# Side chain by side chain: a minibinder for a YlmC/YmxH sporulation protein

The target is a YlmC/YmxH family sporulation protein from Eubacteriales.

Target sequence: MRVVDLRQKEVINICTCKTLGCPIDVEFNPKTGHLTGLVLPGPVKFCGFFCHGEDFVIPWDRICQIGSDIILVEIPEKEKKQP

Starting minibinder sequence: SDDDDAADDEDVLAAVRAAGGPYNFPPRVNRRIVRRMVRRQARKYLAQGMSKREVARATFRKLRKIVRAFMSPAEARRIIRRVVARQ

Predicted structure:
């Protein structure tokens, strides 16, 4: 499997069953060659046009499964108590 | 007790690590992941006042795309029914 193949997969958080989008990159430890993170585009911001915020990184140890079309991750829901 | 869902919540990432990471998919690990998703989704529907039968049906519809990548629809329905019954 190549890194480009990950870009075609939909990342879904099993805590919410909602898509987080598709990966755009990976992070790895250059000393070991091990993958350390999965990089997704940040949330869309309105800056006059649609643009992405900063990328966010899912730690590799949060990945539950890499399937053919879907990557499952476990990211606890952020509690939204106050607007 | 009958609350192996709580043990499953802590065990999902541990089971993935024991299977050699997210690249090795023994059926036991797949079932554990699916049970966790089903339980979380079912709790949301039960909080809305749905009956267990309605919850099982709605949960299958919600998760069908996801679970189809890892197991047959029949196996997914069996897991969903069992997990929802335990809620």
């Amino acid at each position: 499997m190549r890194v480009v193949d990950l870009r075609q997969k939909e990342v879904i958080n099993i805590c919410t069953c909602k898509t987080l989008g598709c990966p755009i990159d990976v992070e790895f430890n250059p000393k070991t060659g091990h993958l350390t993170g999965l990089v997704l585009p940040g949330p869309v911001k309105f800056c006059g046009f649609f643009c992405h915020g900063e990328d966010f990184v899912i730690p590799w140890d949060r990945i539950c499964q890499i399937g053919s079309d879907i990557i499952l991750v476990e990211i606890p829901e952020k509690e939204k108590k106050q607007p | 007790s009958d609350d192996d869902d709580a043990a499953d919540d802590e065990d999902v990432l541990a089971a993935v690590r024991a299977a050699g990471g997210p690249y090795n998919f023994p059926p036991r690990v797949n079932r554990r992941i699916v049970r966790r998703m089903v339980r979380r989704q079912a709790r949301k529907y039960l909080a809305q006042g749905m009956s267990k039968r309605e919850v099982a049906r709605a949960t299958f519809r919600k998760l069908r795309k996801i679970v189809r990548a890892f197991m047959s629809p029949a196996e997914a329905r069996r897991i969903i029914r069992r997990v929802v019954a335990r809620q």

Every structure and every effect of a substitution described here comes from computational prediction, not from measurement.

## The binder's loop and neighbouring helices

Does p.Pro22His/p.Phe25His cost the starting binder anything in binding?

Prediction: Yes, binding weakens. Originally, binder Pro22 rests against target Ile63, Gln65 and Ile66, sharing a backbone hydrogen bond with Ile66, while binder Phe25 covers the last two. The mutant cannot be placed reliably. The more polar histidines may suit this surface poorly, though neither can be blamed individually. The starting design remains the template, meaning the best design so far.

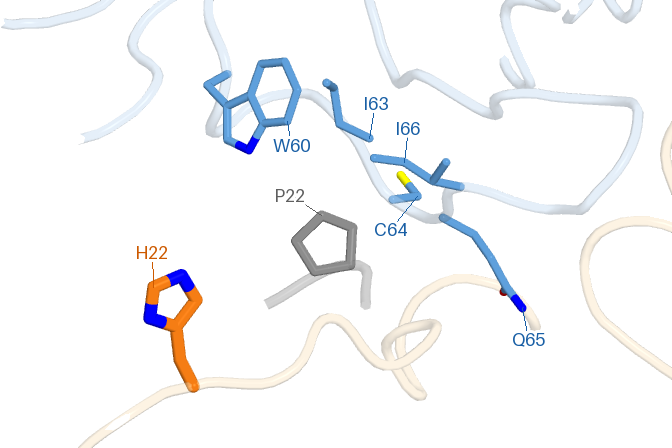
Binder p.Pro22His overlaid on the template's pose near target Trp60 and Ile63 to Ile66, with the old side chain gray, the new one orange and target residues blue. Throughout, dashed lines are the polar contacts of just the one model drawn; the text goes by what most predictions agree on, which may be fewer bonds.

What does p.Asn30His/p.Lys65Met do to affinity?

Prediction: Affinity decreases. In the template, binder Asn30 hydrogen-bonds to target Gln65, and binder Lys65 grazes target Glu10 and Ile70. Losing the amide or the positive charge could matter, but the mutant's position is too uncertain to tell.

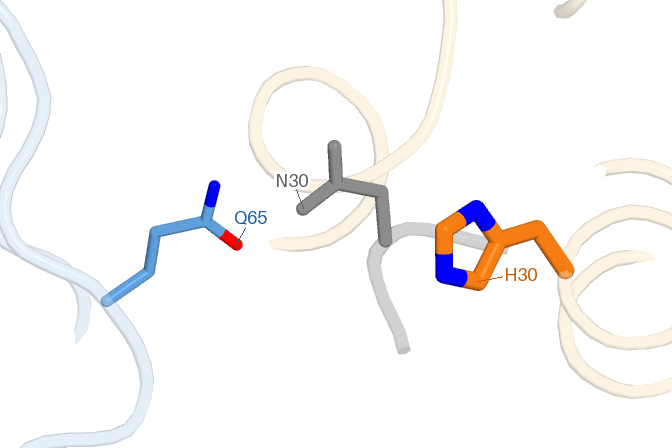
Binder p.Asn30His overlaid on the template's pose, beside target Gln65.

If p.Pro22Lys/p.Phe70Leu is introduced, is binding expected to drop?

Prediction: Yes, it drops. The pair removes the binder loop's rigid proline and shrinks binder Phe70, which lies against target Gln65 and Leu72. No dependable binding arrangement emerges, so contacts cannot explain the loss.

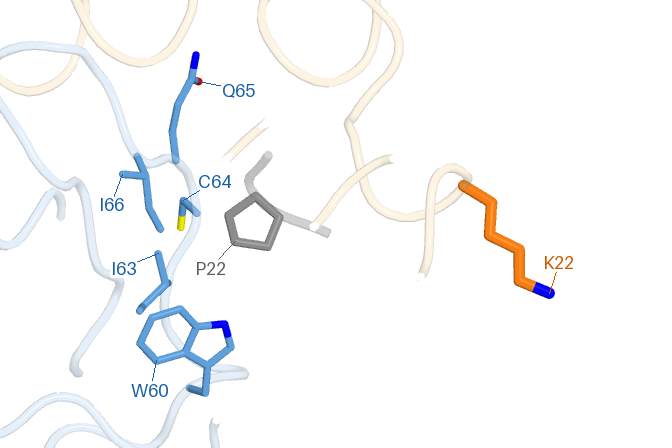
Binder p.Pro22Lys overlaid on the template's pose, near target Trp60 and Ile63 to Ile66.

Which binds more strongly, p.Arg40Val or the template?

Prediction: The mutant appears stronger. On binder helix 3, Arg40 touches only target Cys15, whereas valine contacts Cys15, Thr16 and Cys17. A compact, branched side chain seems to fit this target loop better. Binder Lys44 also gains a hydrogen bond to the target's Thr16 backbone and binder Val12 reaches target Ile14, although binder Leu63 leaves target Cys17. This mutant becomes the template.

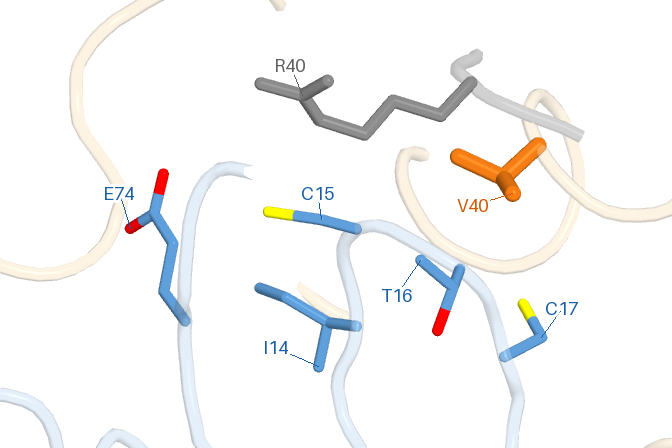
Binder p.Arg40Val with target Ile14 to Cys17 and Glu74.

How should p.Pro26Ala/p.Phe70Leu rank against the template?

Prediction: Above it. Binder position 26 has no lasting target contact as either residue. Binder Leu70 keeps target Leu72 but gives up Gln65 and Gly67. Meanwhile, binder Phe25 picks up target Gly67, and binder Lys65 gains a salt bridge to target Glu10 and contact with target Ile70. The loop and helix 4 may be settling differently, through either substitution or both. Both are carried forward.

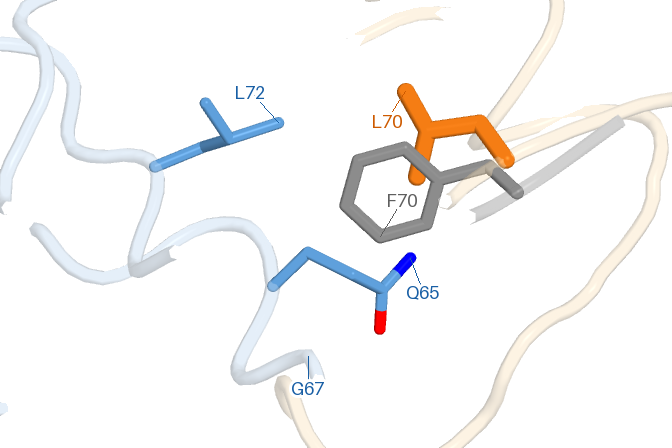
Binder p.Phe70Leu with target Gln65, Gly67 and Leu72.

## Around the target's Cys64 strand

Does p.Pro22Lys/p.Phe25Asn cost any binding?

Prediction: No, binding holds about level. Binder Lys22 preserves the backbone hydrogen bond to target Ile66. Binder Asn25 exchanges phenylalanine's packing for hydrogen bonds to target Gln65 and the Cys64 backbone, which may compensate for the missing ring. The template is unchanged.

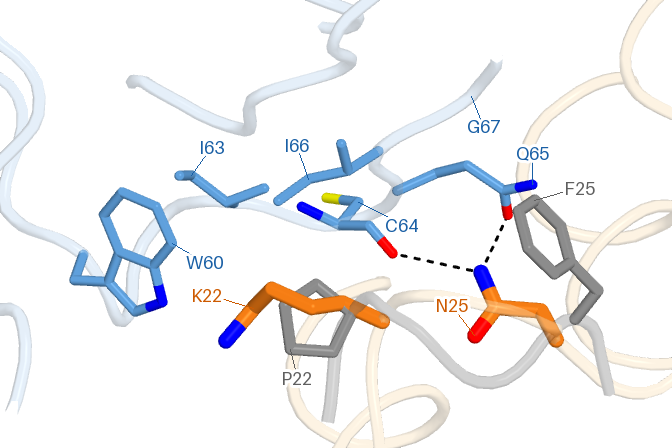
Binder p.Pro22Lys/p.Phe25Asn with target Trp60 and Ile63 to Gly67.

How does p.Val16Tyr affect affinity?

Prediction: Affinity falls sharply. Like valine, tyrosine on binder helix 2 touches target Cys64. However, binder Val12 and Pro22 both lose that cysteine, and binder Leu13 loses target Arg62. The large ring probably props the surfaces apart, keeping its own contact at its neighbours' expense.

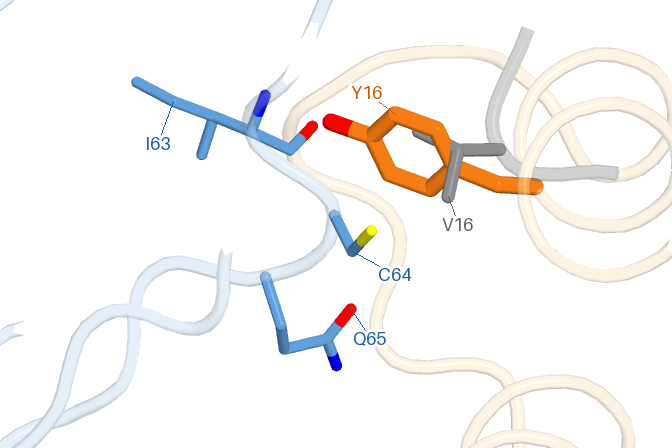
Binder p.Val16Tyr with target Ile63, Cys64 and Gln65.

Suppose p.Pro22Phe/p.Asn24Gln is introduced: does binding drop?

Prediction: No, it stays roughly level. Binder Phe22 reaches target Trp60 but lacks the backbone hydrogen bond to Ile66. Binder Gln24 loses asparagine's faint contact with target Gln65, and binder Phe25 lifts off target Gln65 and Gly67. New packing may offset these losses. Neither substitution is kept.

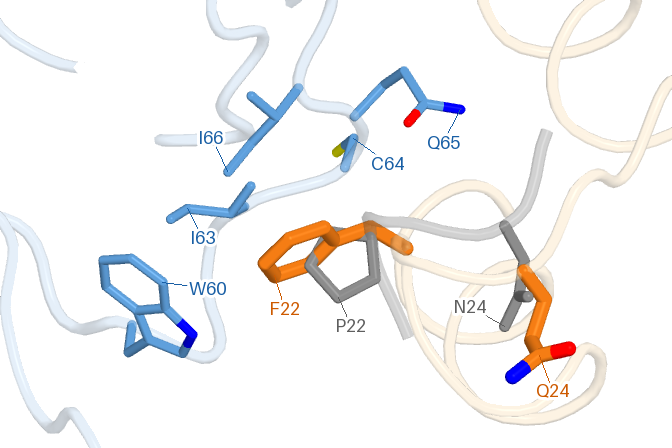
Binder p.Pro22Phe/p.Asn24Gln with target Trp60 and Ile63 to Ile66.

Which is the stronger binder, p.Pro22Tyr/p.Met37Trp or the template?

Prediction: The template, by a wide margin. Its Met37 lies against target Ile14 and Cys17, while the mutant has no trustworthy placement. Since binder position 22 accepts a ring in the previous mutant, crowding by tryptophan is a plausible cause, but it is not tested alone.

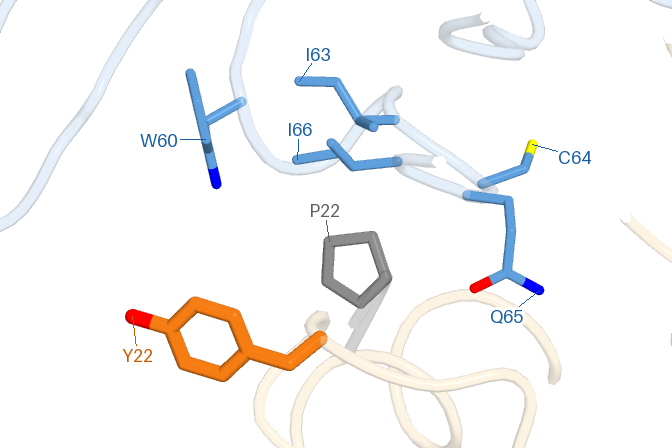
Binder p.Pro22Tyr overlaid on the template's pose, near target Trp60 and Ile63 to Ile66.

## The edges of the interface

Where does the binder's p.Glu10Gly rank against the template?

Prediction: About level. This helix 1 position holds no persistent target contact before or after, which probably explains the tolerance. Binder Phe25 slips off target Gly67 without evident cost, and the template stays.

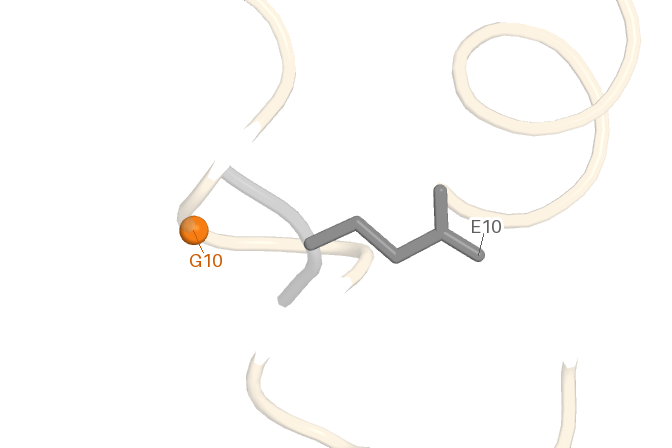
Binder p.Glu10Gly, with no target residue near enough to draw.

Is there a binding cost to p.Ala69Asp?

Prediction: No, binding holds. Binder Ala69 sits against target Ile70. The aspartate instead hydrogen-bonds to the backbone of the target's own Asp69, bringing two negative charges close, so bond and repulsion may cancel. Binder Met37 gains target Leu72 as binder Lys65 loses target Ile70. Alanine stays.

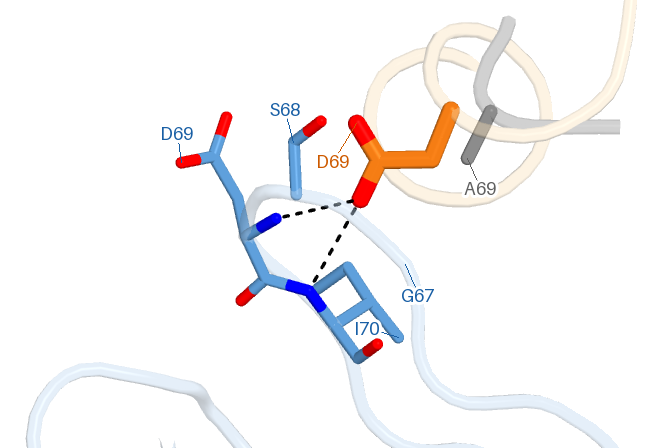
Binder p.Ala69Asp with target Gly67, Ser68, Asp69 and Ile70.

## Helix 3 and the target's Cys15 loop

What is the effect of p.Val40Met on affinity?

Prediction: Affinity decreases greatly. Binder Val40 spans target Cys15, Thr16 and Cys17, but methionine retains only Cys17. The hydrogen bond from binder Lys44 to the target's Thr16 backbone disappears too. Both side chains are hydrophobic, so valine's advantage seems to lie in its short, branched shape.

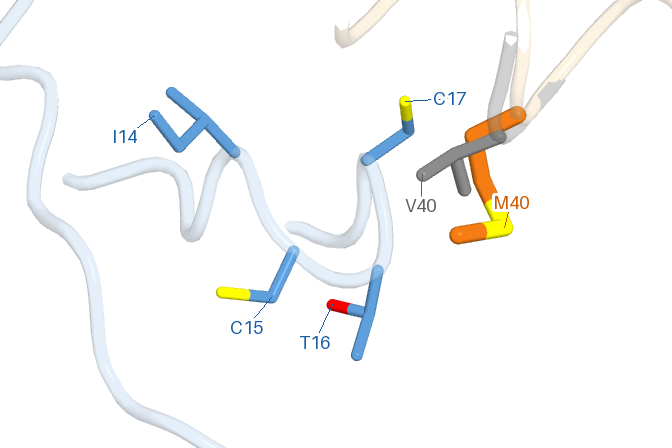
Binder p.Val40Met with target Ile14 to Cys17.

With p.Ile33Tyr/p.Val40Lys in place, is binding expected to fall?

Prediction: Yes, steeply. In the template, binder Ile33 lightly brushes target Ile14, Cys64, Gln65 and Leu72. The mutant yields no reliable complex to inspect. Lysine is long, like the arginine and methionine that trail valine at binder position 40, but the bulky tyrosine could also be responsible.

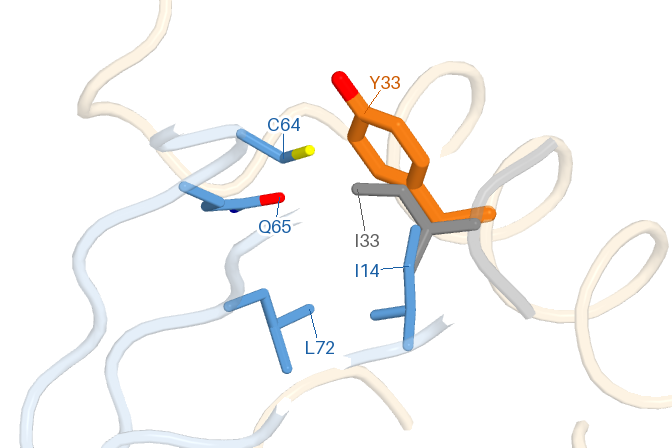
Binder p.Ile33Tyr overlaid on the template's pose, near target Ile14, Cys64, Gln65 and Leu72.

## Around target Gln65 and Leu72

Which holds the target more strongly, p.Pro22Lys/p.Phe25Leu or the template?

Prediction: The template. Binder Lys22 adds a hydrogen bond to the target's Ile63 backbone, and binder Leu25 keeps target Gln65 but loses Gly67. Binder Asn30 loses its hydrogen bond to target Gln65, while binder Leu70 shifts from target Leu72 to Gln65. This mutant differs from p.Pro22Lys/p.Phe25Asn only at position 25, suggesting that asparagine's hydrogen bonds serve better there than leucine's packing.

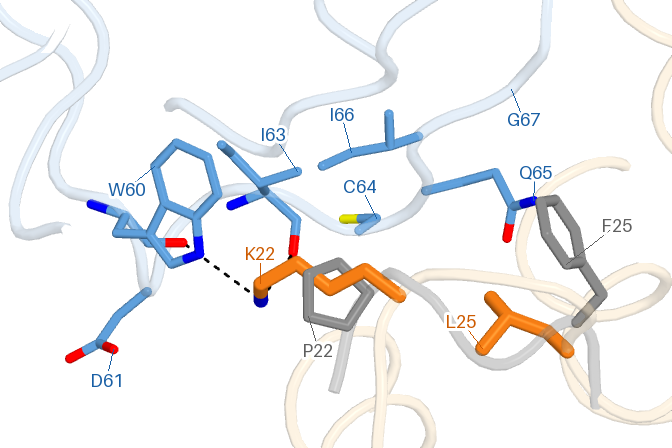
Binder p.Pro22Lys/p.Phe25Leu with target Trp60, Asp61 and Ile63 to Gly67.

How does p.Phe25Asn/p.Ile66Val rank against the template?

Prediction: Above it. Binder Asn25 replaces ring packing with a hydrogen bond to target Gln65, a natural pairing of amides. The smaller binder Val66 releases target Ile12 while keeping Ile70 and Leu72, and binder Leu70 gains target Gln65. The polar contact and trimmed helix may work together, but neither is isolated here. Both substitutions enter the template.

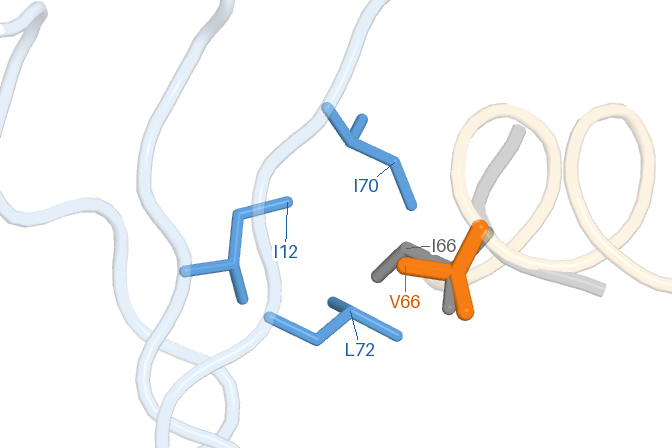
Binder p.Ile66Val with target Ile12, Ile70 and Leu72.

Does p.Pro22Lys alone cost any binding?

Prediction: No, binding is about the same. Lysine rests on target Ile63 and Ile66, without proline's Gln65 contact or backbone hydrogen bond. Elsewhere, the backbone of binder Leu13 bonds to target Glu74 and binder Ile33 meets target Leu72, perhaps making up the difference. Proline stays.

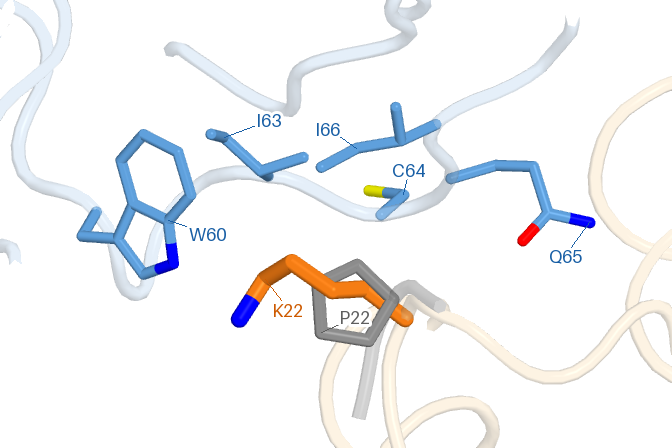
Binder p.Pro22Lys with target Trp60 and Ile63 to Ile66.

## Along binder helices 2 and 4

What does p.Leu13Ile/p.Ala69Thr do to affinity?

Prediction: Nothing discernible. Binder Ile13 keeps leucine's contacts with target Arg62, Cys64 and Glu74, adding a hydrogen bond from its backbone to the last. Binder Thr69 touches target Ile70 as alanine does. These modest changes appear to preserve the fit, although binder Tyr23 loses target Met1. Neither is adopted.

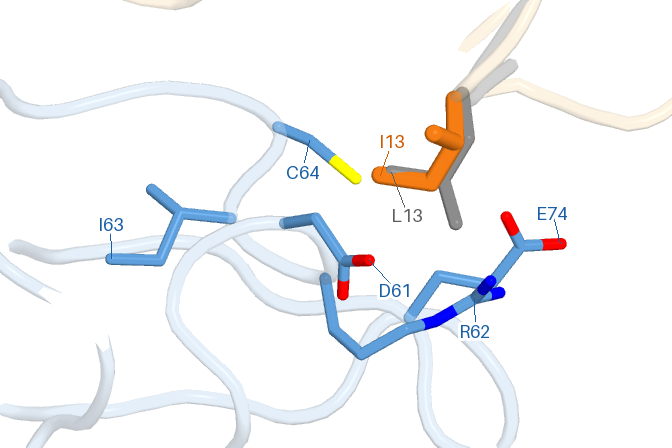
Binder p.Leu13Ile with target Asp61 to Cys64 and Glu74.

If p.Arg68Glu is introduced, does binding drop?

Prediction: No, it stays level. Neither residue at binder position 68 engages the target consistently, which may be why reversing the charge matters little. Binder Asn25 loses its hydrogen bond to target Gln65, suggesting that this bond is not essential. Arginine stays.

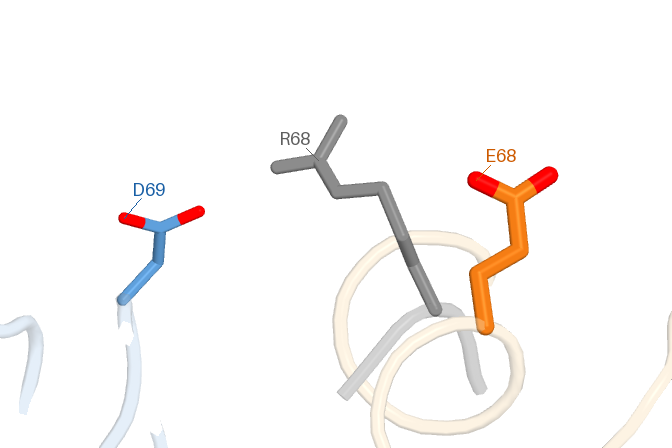
Binder p.Arg68Glu near target Asp69.

Where should p.Arg68Met rank against the template?

Prediction: Level with it. Methionine likewise finds no stable partner on the target, so positive, negative and nonpolar side chains all look equivalent here. The template is retained.

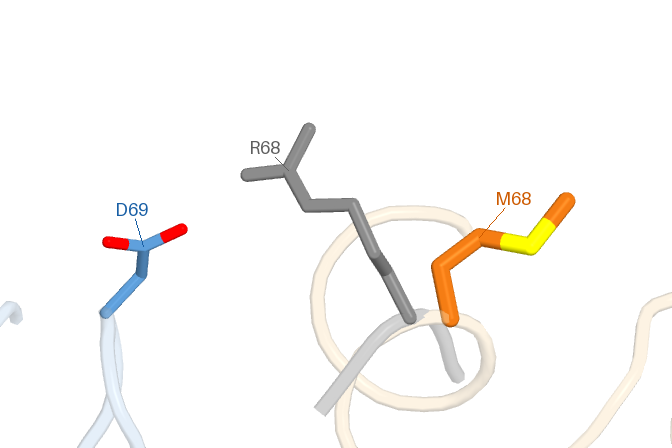
Binder p.Arg68Met near target Asp69.

## The whole interface

The best design overall is p.Phe25Asn/p.Pro26Ala/p.Arg40Val/p.Ile66Val/p.Phe70Leu. Its predicted binding ranks far above the starting design's, and its interface is modelled with confidence.

Final sequence: SDDDDAADDEDVLAAVRAAGGPYNNAPRVNRRIVRRMVRVQARKYLAQGMSKREVARATFRKLRKVVRALMSPAEARRIIRRVVARQ

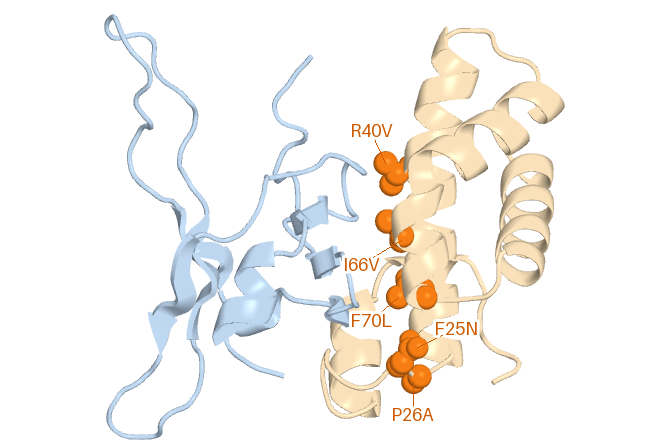
The final complex, with the target pale blue, the binder pale orange and side chains that differ from the start as orange spheres.

What does this target want from a binder? Against the target loop from Ile14 to Cys17, the predictions favor a short, branched valine at binder position 40. It is supported by the binder's flexible Met37 and nonpolar Leu63, and by Lys44 bonding to the target backbone.

Around the target's Cys64 strand, they favor modest aliphatic side chains at binder positions 12, 13, 16 and 33. Binder Tyr23 hydrogen-bonds to target Trp60, and binder Arg36 pairs with target Glu74, though neither is varied. Facing target Gln65, asparagine fares better than leucine at binder position 25.

Over target Ile70 and Leu72, the favored design uses binder Val66 and Leu70, each introduced alongside another substitution, with binder Lys65 forming a salt bridge to target Glu10. Binder positions 10, 68 and 69 look tolerant, as does 22 in some backgrounds.

Above all, the predictions favor avoiding long side chains at binder position 40 and a bulky ring at 16. Large aromatics at 33 and 37 are also suspect, although that evidence comes only from paired substitutions.